Target, the (S)-ureidoglycine aminohydrolase cupin domain-containing protein from Strophariaceae: MPKHIPSEQYLGTPYELHPKATIHPEIEHRPTDTEHYLLPAVFTVEKGFVVTAKYPGPGVFHIIEGEIQYEDTAKPGKPTVLNAGAVLHVEEGSVLRWSSPSMAKGFAVFHVPASIKSFDAFVVSE

Starting minibinder: QSKFERAIAEQLKKNSVFVRENLYAEDIDEFARFLLKRFGRQNEEFARLSAENPDAVEKLKAALRALKQ

The two are predicted to dock like this:
């Protein structure tokens, strides 16, 4: 059954990755009777952040506004800039270092194990 | 060294990648306030110790200044 999540609702669930980078993962409608689920998220970033993320499942990003940059830690020294309109496929197990030369807004969806109950699972700390 | 100061050192070590990537680019007061939230989100005991310490921001800022030297 489709579920409509109004923007006021999902924007009310911020996950602050950095003072200049926030993502809004829609955890509230997470199913509990499946092995995997689709985790949609809207994000907003500004210039001056760096966040390294790991991906416990595959995902797709769409950049709606601005530009965001990633560097694949498996291919160091080769950053890629994504502009508005860009689509990025991310494989499970990828580790990407994110920043922005200016700002970005976008959408992502991840296909992750049901055990993922927080965006903490995507954040590289050590 | 207090229990809370040891907890700060532990969390800075557990978050060393994030700290290293942002320490020199961020305003230290803003970054310390953010790290208190992040560490508390990740560790309930840290959240409790932080809430018990009215000078938590200043103690974390001092630890961050020591890392920058």

All structures and binding outcomes here come from prediction, not measurement.

## Round 1: K14R and E21L

Problem: In the binder's first helix, K14 grazes target S125 and E126, while E21 rests against target V50 and hydrogen-bonds to T52. How should the K14R/E21L variant rank against the starting sequence?

Solution: Far below it in predicted binding, so the start remains the parent sequence. No reliable bound arrangement emerges. Arginine preserves the charge at 14, making the loss of the acidic, hydrogen-bonding group at 21 the likelier cause.

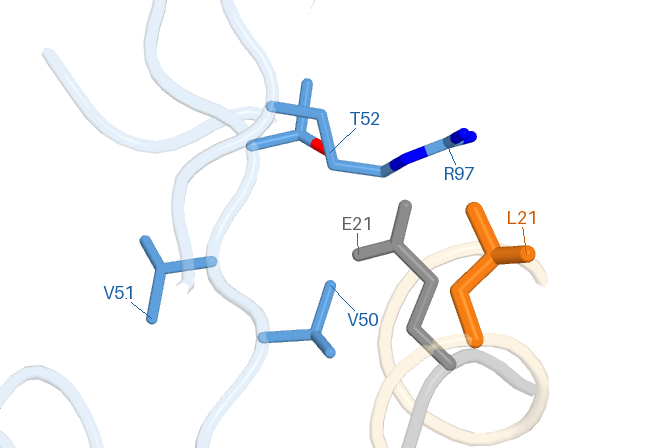
E21L is laid onto the parent's pose beside target V50, T52 and R97, with the old side chain gray, the new one orange and target residues blue. In every panel, a dashed line is a polar contact in that particular model; the description keeps to bonds found in a majority of the models.

## Round 2: K14E and K37E

Problem: Binder K14 lies at the edge of target S125 and E126, and K37, in the second helix, forms a salt bridge with target E16. How do K14E and K37E affect recognition?

Solution: Predicted recognition suffers, and the parent stays. Binder E14 and R38 gain hydrogen bonds to target S125 and L17 respectively, but E37 has no lasting partner. Placing a negative charge near target E16 probably outweighs those gains.

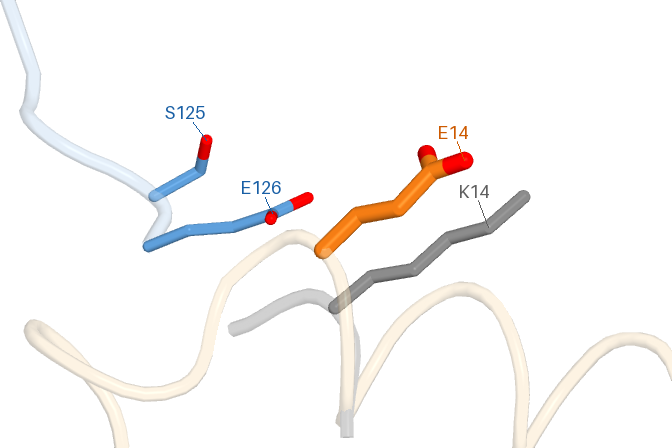
K14E is shown beside target S125 and E126.

## Round 3: K13R and F34R

Problem: Binder K13, in the first helix, skims target E126, while F34, in the second, lies across target E16, L17, H18 and P19. How does the K13R/F34R variant fare?

Solution: It fares far worse in the prediction and is dropped. The binder cannot be placed with confidence. K13R is conservative, so the likelier problem is trading a broad, nonpolar ring for a flexible, charged chain at 34.

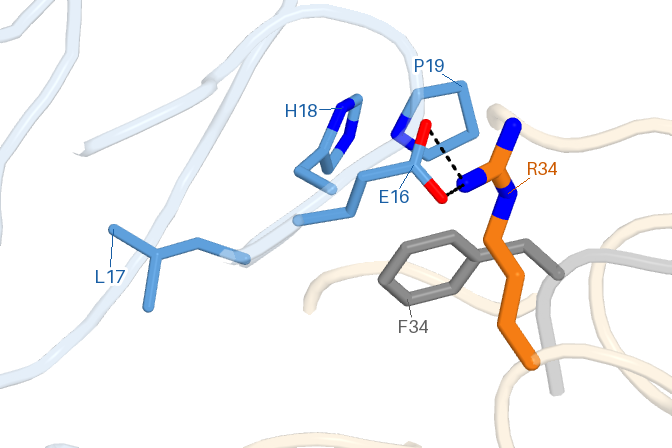
F34R is shown with target E16, L17, H18 and P19.

## Round 4: K14L and E21V

Problem: Binder K14 lightly touches target S125 and E126, and E21 engages target V50 and T52. Does the K14L/E21V variant retain less affinity than the parent sequence?

Solution: Yes, it is predicted to retain far less and is set aside. No convincing complex forms. Like leucine, valine cannot reproduce glutamate's charge or side-chain hydrogen bond, suggesting that nonpolar contact is insufficient at 21.

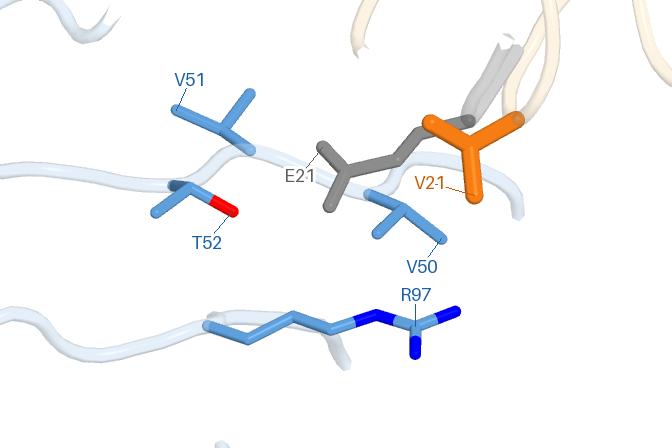
E21V appears among target V50, V51, T52 and R97.

## Round 5: F4L and K14Y

Problem: Binder F4, early in the first helix, has no persistent target contact, and K14 only brushes target S125 and E126. Do F4L and K14Y reduce binding?

Solution: No, they increase predicted binding, and this variant becomes the parent sequence. Binder Y14 leans on target S125 and forms a backbone hydrogen bond with E126, although binder E26 loses its hydrogen bond to target H18. The tyrosine contacts may help. L4 still has no steady partner, but an indirect contribution cannot be excluded.

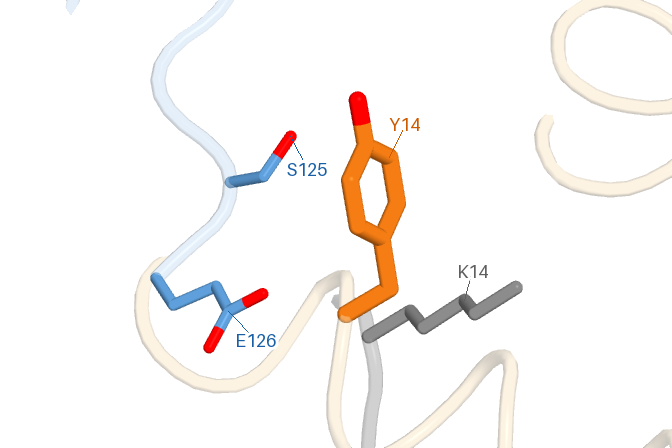
K14Y is drawn next to target S125 and E126.

## Round 6: K13G and F18W

Problem: In the first helix, binder K13 just reaches target E126, and F18 sits against target H18. Tighter or looser binding after K13G and F18W?

Solution: Much looser, as modelled, so the parent stands. There is no dependable pose to inspect. Tryptophan may be too bulky here, and glycine may also destabilize the helix.

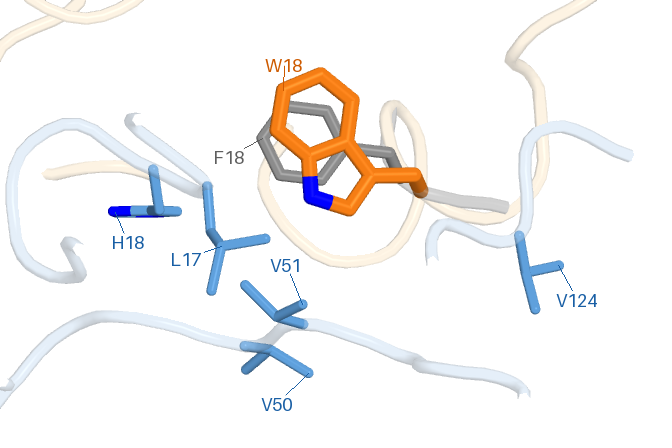
F18W is shown among target L17, H18, V50, V51 and V124.

## Round 7: K13H and E21R

Problem: Binder K13 grazes target E126. In the current parent, binder E21 contacts target V50, hydrogen-bonds to T52 and forms a salt bridge with R97. Where should K13H/E21R rank?

Solution: Far below the parent in predicted binding, and neither replacement is kept. The binder finds no trustworthy placement. Reversing the charge at 21 plausibly turns attraction to target R97 into repulsion.

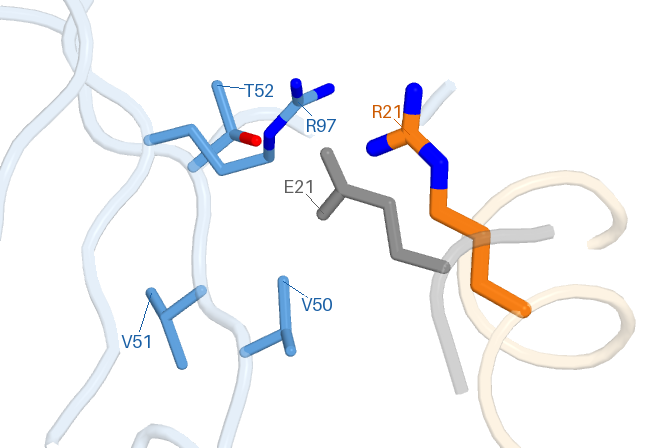
E21R is shown near target V50, T52 and R97.

## Round 8: F18L and E21D

Problem: Binder F18 touches target H18, while E21 engages target V50, T52 and R97. What do F18L and E21D do to recognition?

Solution: Predicted recognition improves, and both replacements enter the parent sequence. D21 keeps the contact with target V50 and the R97 salt bridge, without the T52 hydrogen bond. L18 only brushes the target. Binder N22 settles against target H18 and V50, and binder Y14 against E126, while binder R41 loses its bonds to target E16 and D120.

Negative charge therefore seems to be what position 21 needs. The smaller side chains may let their neighbours fit more closely, though neither can be credited alone.

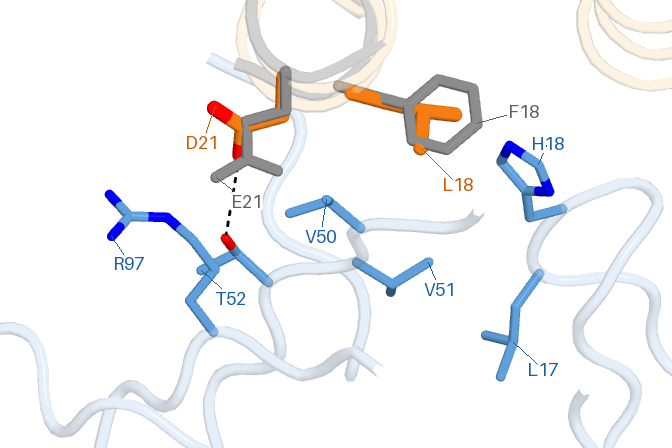
E21D and F18L appear with target L17, H18, V50, T52 and R97.

## Round 9: V17Y and R41N

Problem: Binder V17, in the first helix, nestles against target V124, S125 and E126, bonding backbone to backbone with S125. Binder R41, in the second, now skims target Y15, E16 and D120. How does V17Y/R41N compare with the parent?

Solution: It fares worse in the prediction and is not retained. The binder shifts, and Y17 contacts target T52, V124 and S125. Binder positions 16 and 17 lose their backbone pairing with S125, although Y14 gains one, and N41 has no stable contact. The larger ring may push the helix out of register.

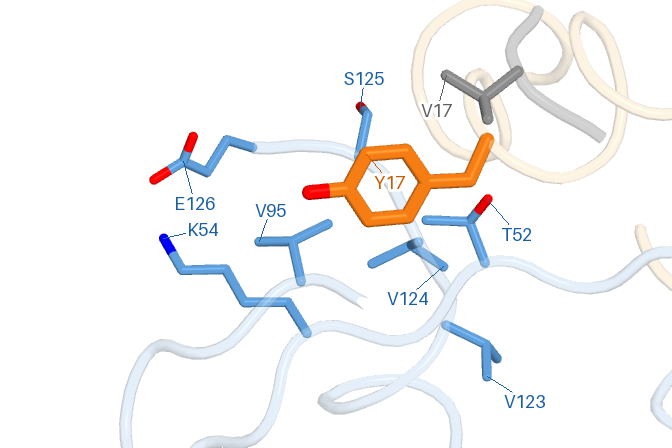
V17Y is drawn with target residues including T52, V124, S125 and E126.

## Round 10: Y14I and F34M

Problem: Binder Y14 rests on target E126, and F34 covers target E16 through P19. Does Y14I/F34M retain less affinity?

Solution: Yes, its expected affinity is far lower, leaving the parent unchanged. I14 makes only glancing contact, and binder N22 loses its packing against target V50. M34 still reaches the same residues, and binder R38 gains contacts with target D120 and V123, so the contacts poorly explain a drop this large. Methionine may lack the flat shape this patch prefers.

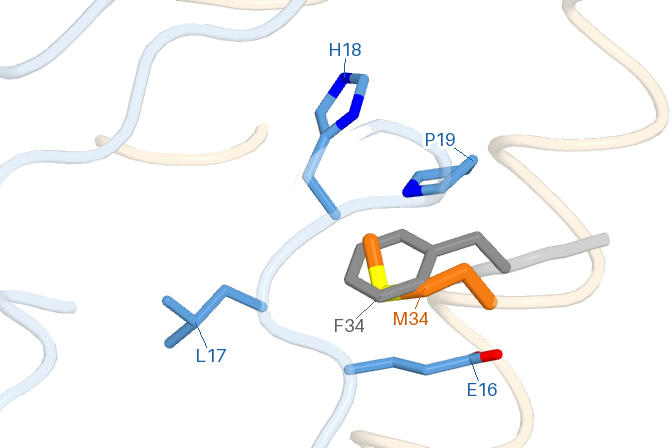
F34M is shown against target E16, L17, H18 and P19.

## Round 11: N22L and R38V

Problem: Binder N22, in the first helix, fits against target H18 and V50, hydrogen-bonding to H18 and the V50 backbone. Binder R38, in the second, grazes target Y15, V123 and S125. Do N22L and R38V reduce binding?

Solution: Yes, predicted binding falls sharply, and both are discarded. No credible pose remains. Leucine is close to asparagine in size but lacks its hydrogen-bonding amide, a likely cause, although valine could also weaken the second helix.

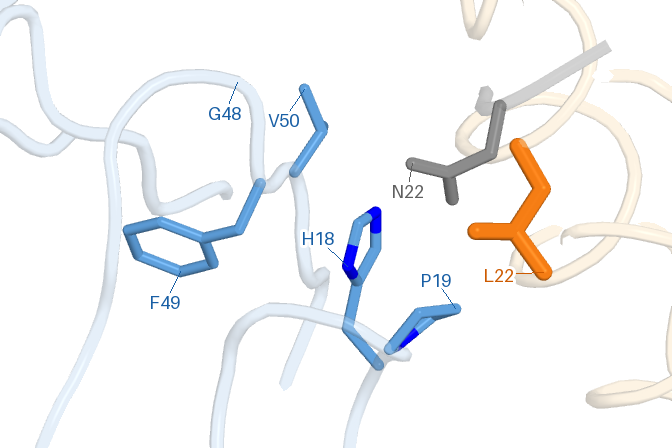
N22L appears beside target H18, P19, G48, F49 and V50.

## Round 12: S16Y and F34N

Problem: Binder S16, in the first helix, pairs its backbone with that of target S125, while F34 spans target E16 through P19. Tighter or looser after S16Y and F34N?

Solution: Far looser by prediction, so the parent stays. Y16 preserves the backbone bond, and binder R38 gains contacts with target D120 and V123. N34 hydrogen-bonds to target E16 and touches H18 and P19, but loses L17. A small polar group probably cannot replace the ring's surface.

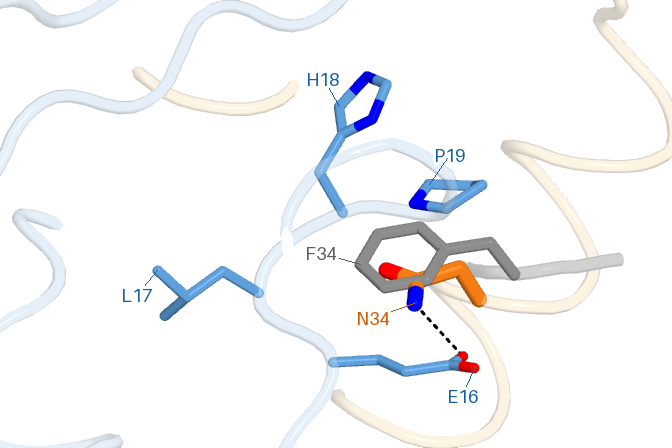
F34N is drawn with target E16, L17, H18 and P19.

## Round 13: L18A and F34Y

Problem: Binder L18 lightly touches target L17, V50, V51 and S125, and F34 lies along target E16 through P19. How should L18A/F34Y rank?

Solution: About level with the parent in predicted binding, and the parent is kept. Y34 covers the same stretch and adds a hydrogen bond to the target L17 backbone. A18 has no steady contact, and gains elsewhere accompany lost packing at binder Y14 and N22. This suggests that an aromatic ring matters at 34, while bulk at 18 is dispensable.

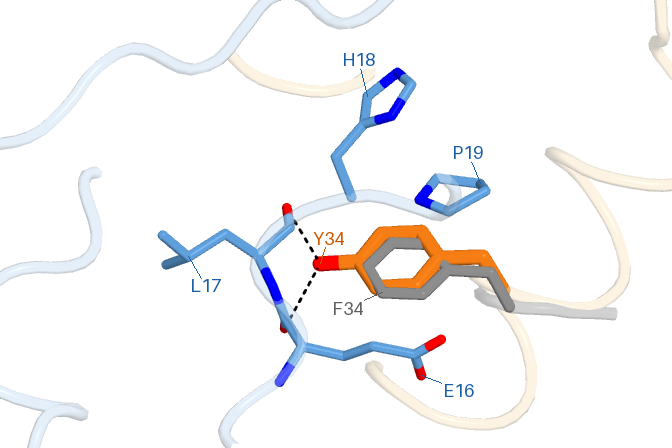
F34Y is shown alongside target E16, L17, H18 and P19.

## Round 14: Y14K and K37R

Problem: Binder Y14 leans on target E126, and K37 forms a salt bridge with target E16. How do Y14K and K37R affect recognition?

Solution: Computed recognition improves, making this the parent sequence. The restored K14 only skims target S125 and E126, so tyrosine is apparently unnecessary there. R37 keeps the salt bridge, while binder R41 regains a hydrogen bond to target Y15 and a salt bridge with D120. Arginine's broader charged group at 37 may seat the second helix better, but its effect is not isolated.

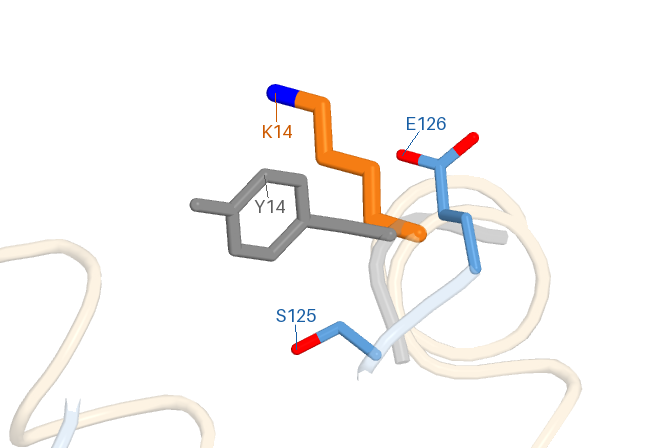
Y14K appears next to target S125 and E126.

## Round 15: E30D and F31L

Problem: In the second helix, binder E30 rests against target P19, and F31 against target H18. How does E30D/F31L fare?

Solution: Far worse in the prediction, so it is not carried forward. D30 still contacts P19, but L31 leaves H18 and merely grazes P19. Binder V17 and D21 gain contacts with target T52. Losing the ring against H18 may be costly, and aspartate also favors helices less than glutamate does.

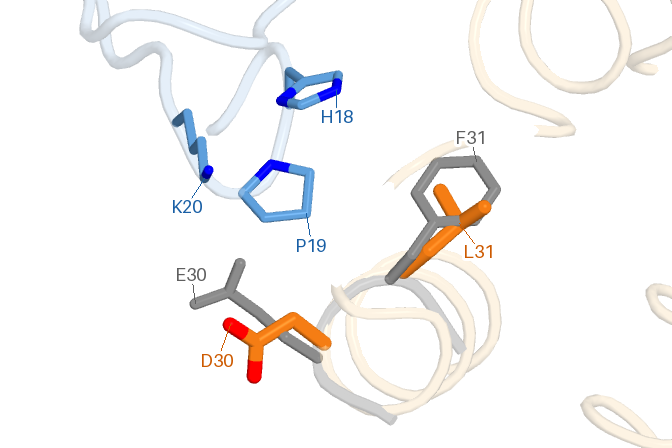
E30D and F31L are shown with target H18, P19 and K20.

## Round 16: V17N and F34M

Problem: Binder V17 sits against target V124 through E126, and F34 against target E16 through P19. Does V17N/F34M retain less affinity than the parent?

Solution: Yes, far less is predicted, and the parent stands. N17 keeps the backbone bond to target S125 but loses packing there, and M34 loses target L17. Binder R38 gains bonds to target Y15 and D120. Poorer nonpolar packing on both helices is a plausible explanation.

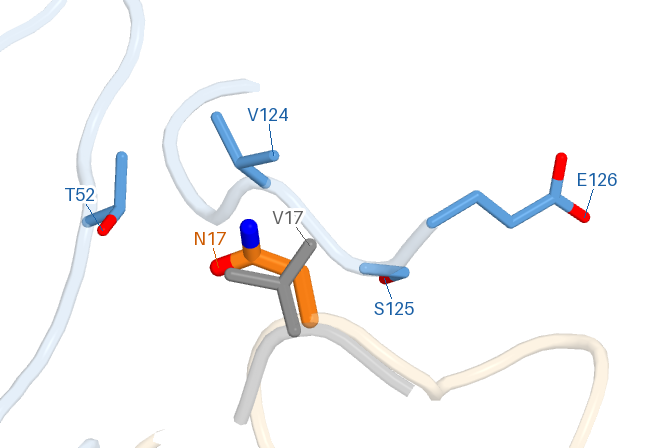
V17N is drawn beside target T52, V124, S125 and E126.

## What does this target want from a binder?

The best design comes from round 14. It carries F4L, F18L, E21D and K37R and is predicted to bind far better than the start, with a confidently modelled interface.

Final sequence: QSKLERAIAEQLKKNSVLVRDNLYAEDIDEFARFLLRRFGRQNEEFARLSAENPDAVEKLKAALRALKQ

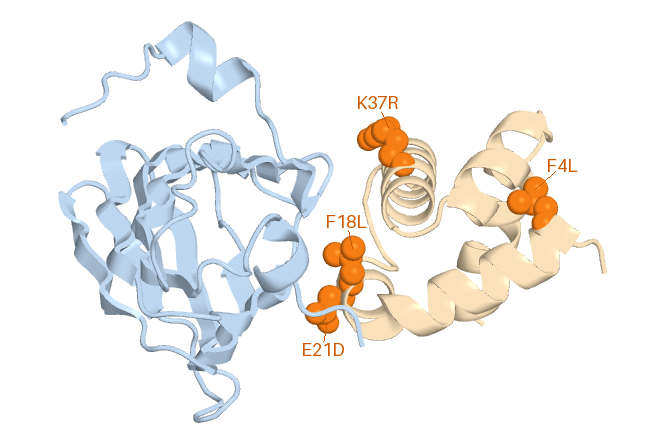
The final complex shows the target in pale blue and the binder in pale orange, with side chains that differ from the start as orange spheres.

Because replacements come in pairs, preferences at single positions are inferences. On the binder's first helix, the predictions favor backbone pairing from positions 16 and 17 to target S125, with a compact, nonpolar valine at 17. They also favor an acidic residue at 21 facing target R97, and asparagine at 22 linking target H18 to the V50 backbone. Binder position 14 accepts lysine or tyrosine, and 18 needs little bulk.

On the second helix, the predictions favor phenylalanine or tyrosine at 34 across target E16 through P19, supported by binder E30 and F31. They favor a positive charge at 37 for target E16, and arginine at 41 for target Y15 and D120.

The replacements to avoid, by these predictions, are nonpolar or positive residues at 21, leucine at 22, nonaromatic residues at 34, an acid at 37, tyrosine or asparagine at 17, tryptophan at 18, and shortening 30 and 31 together.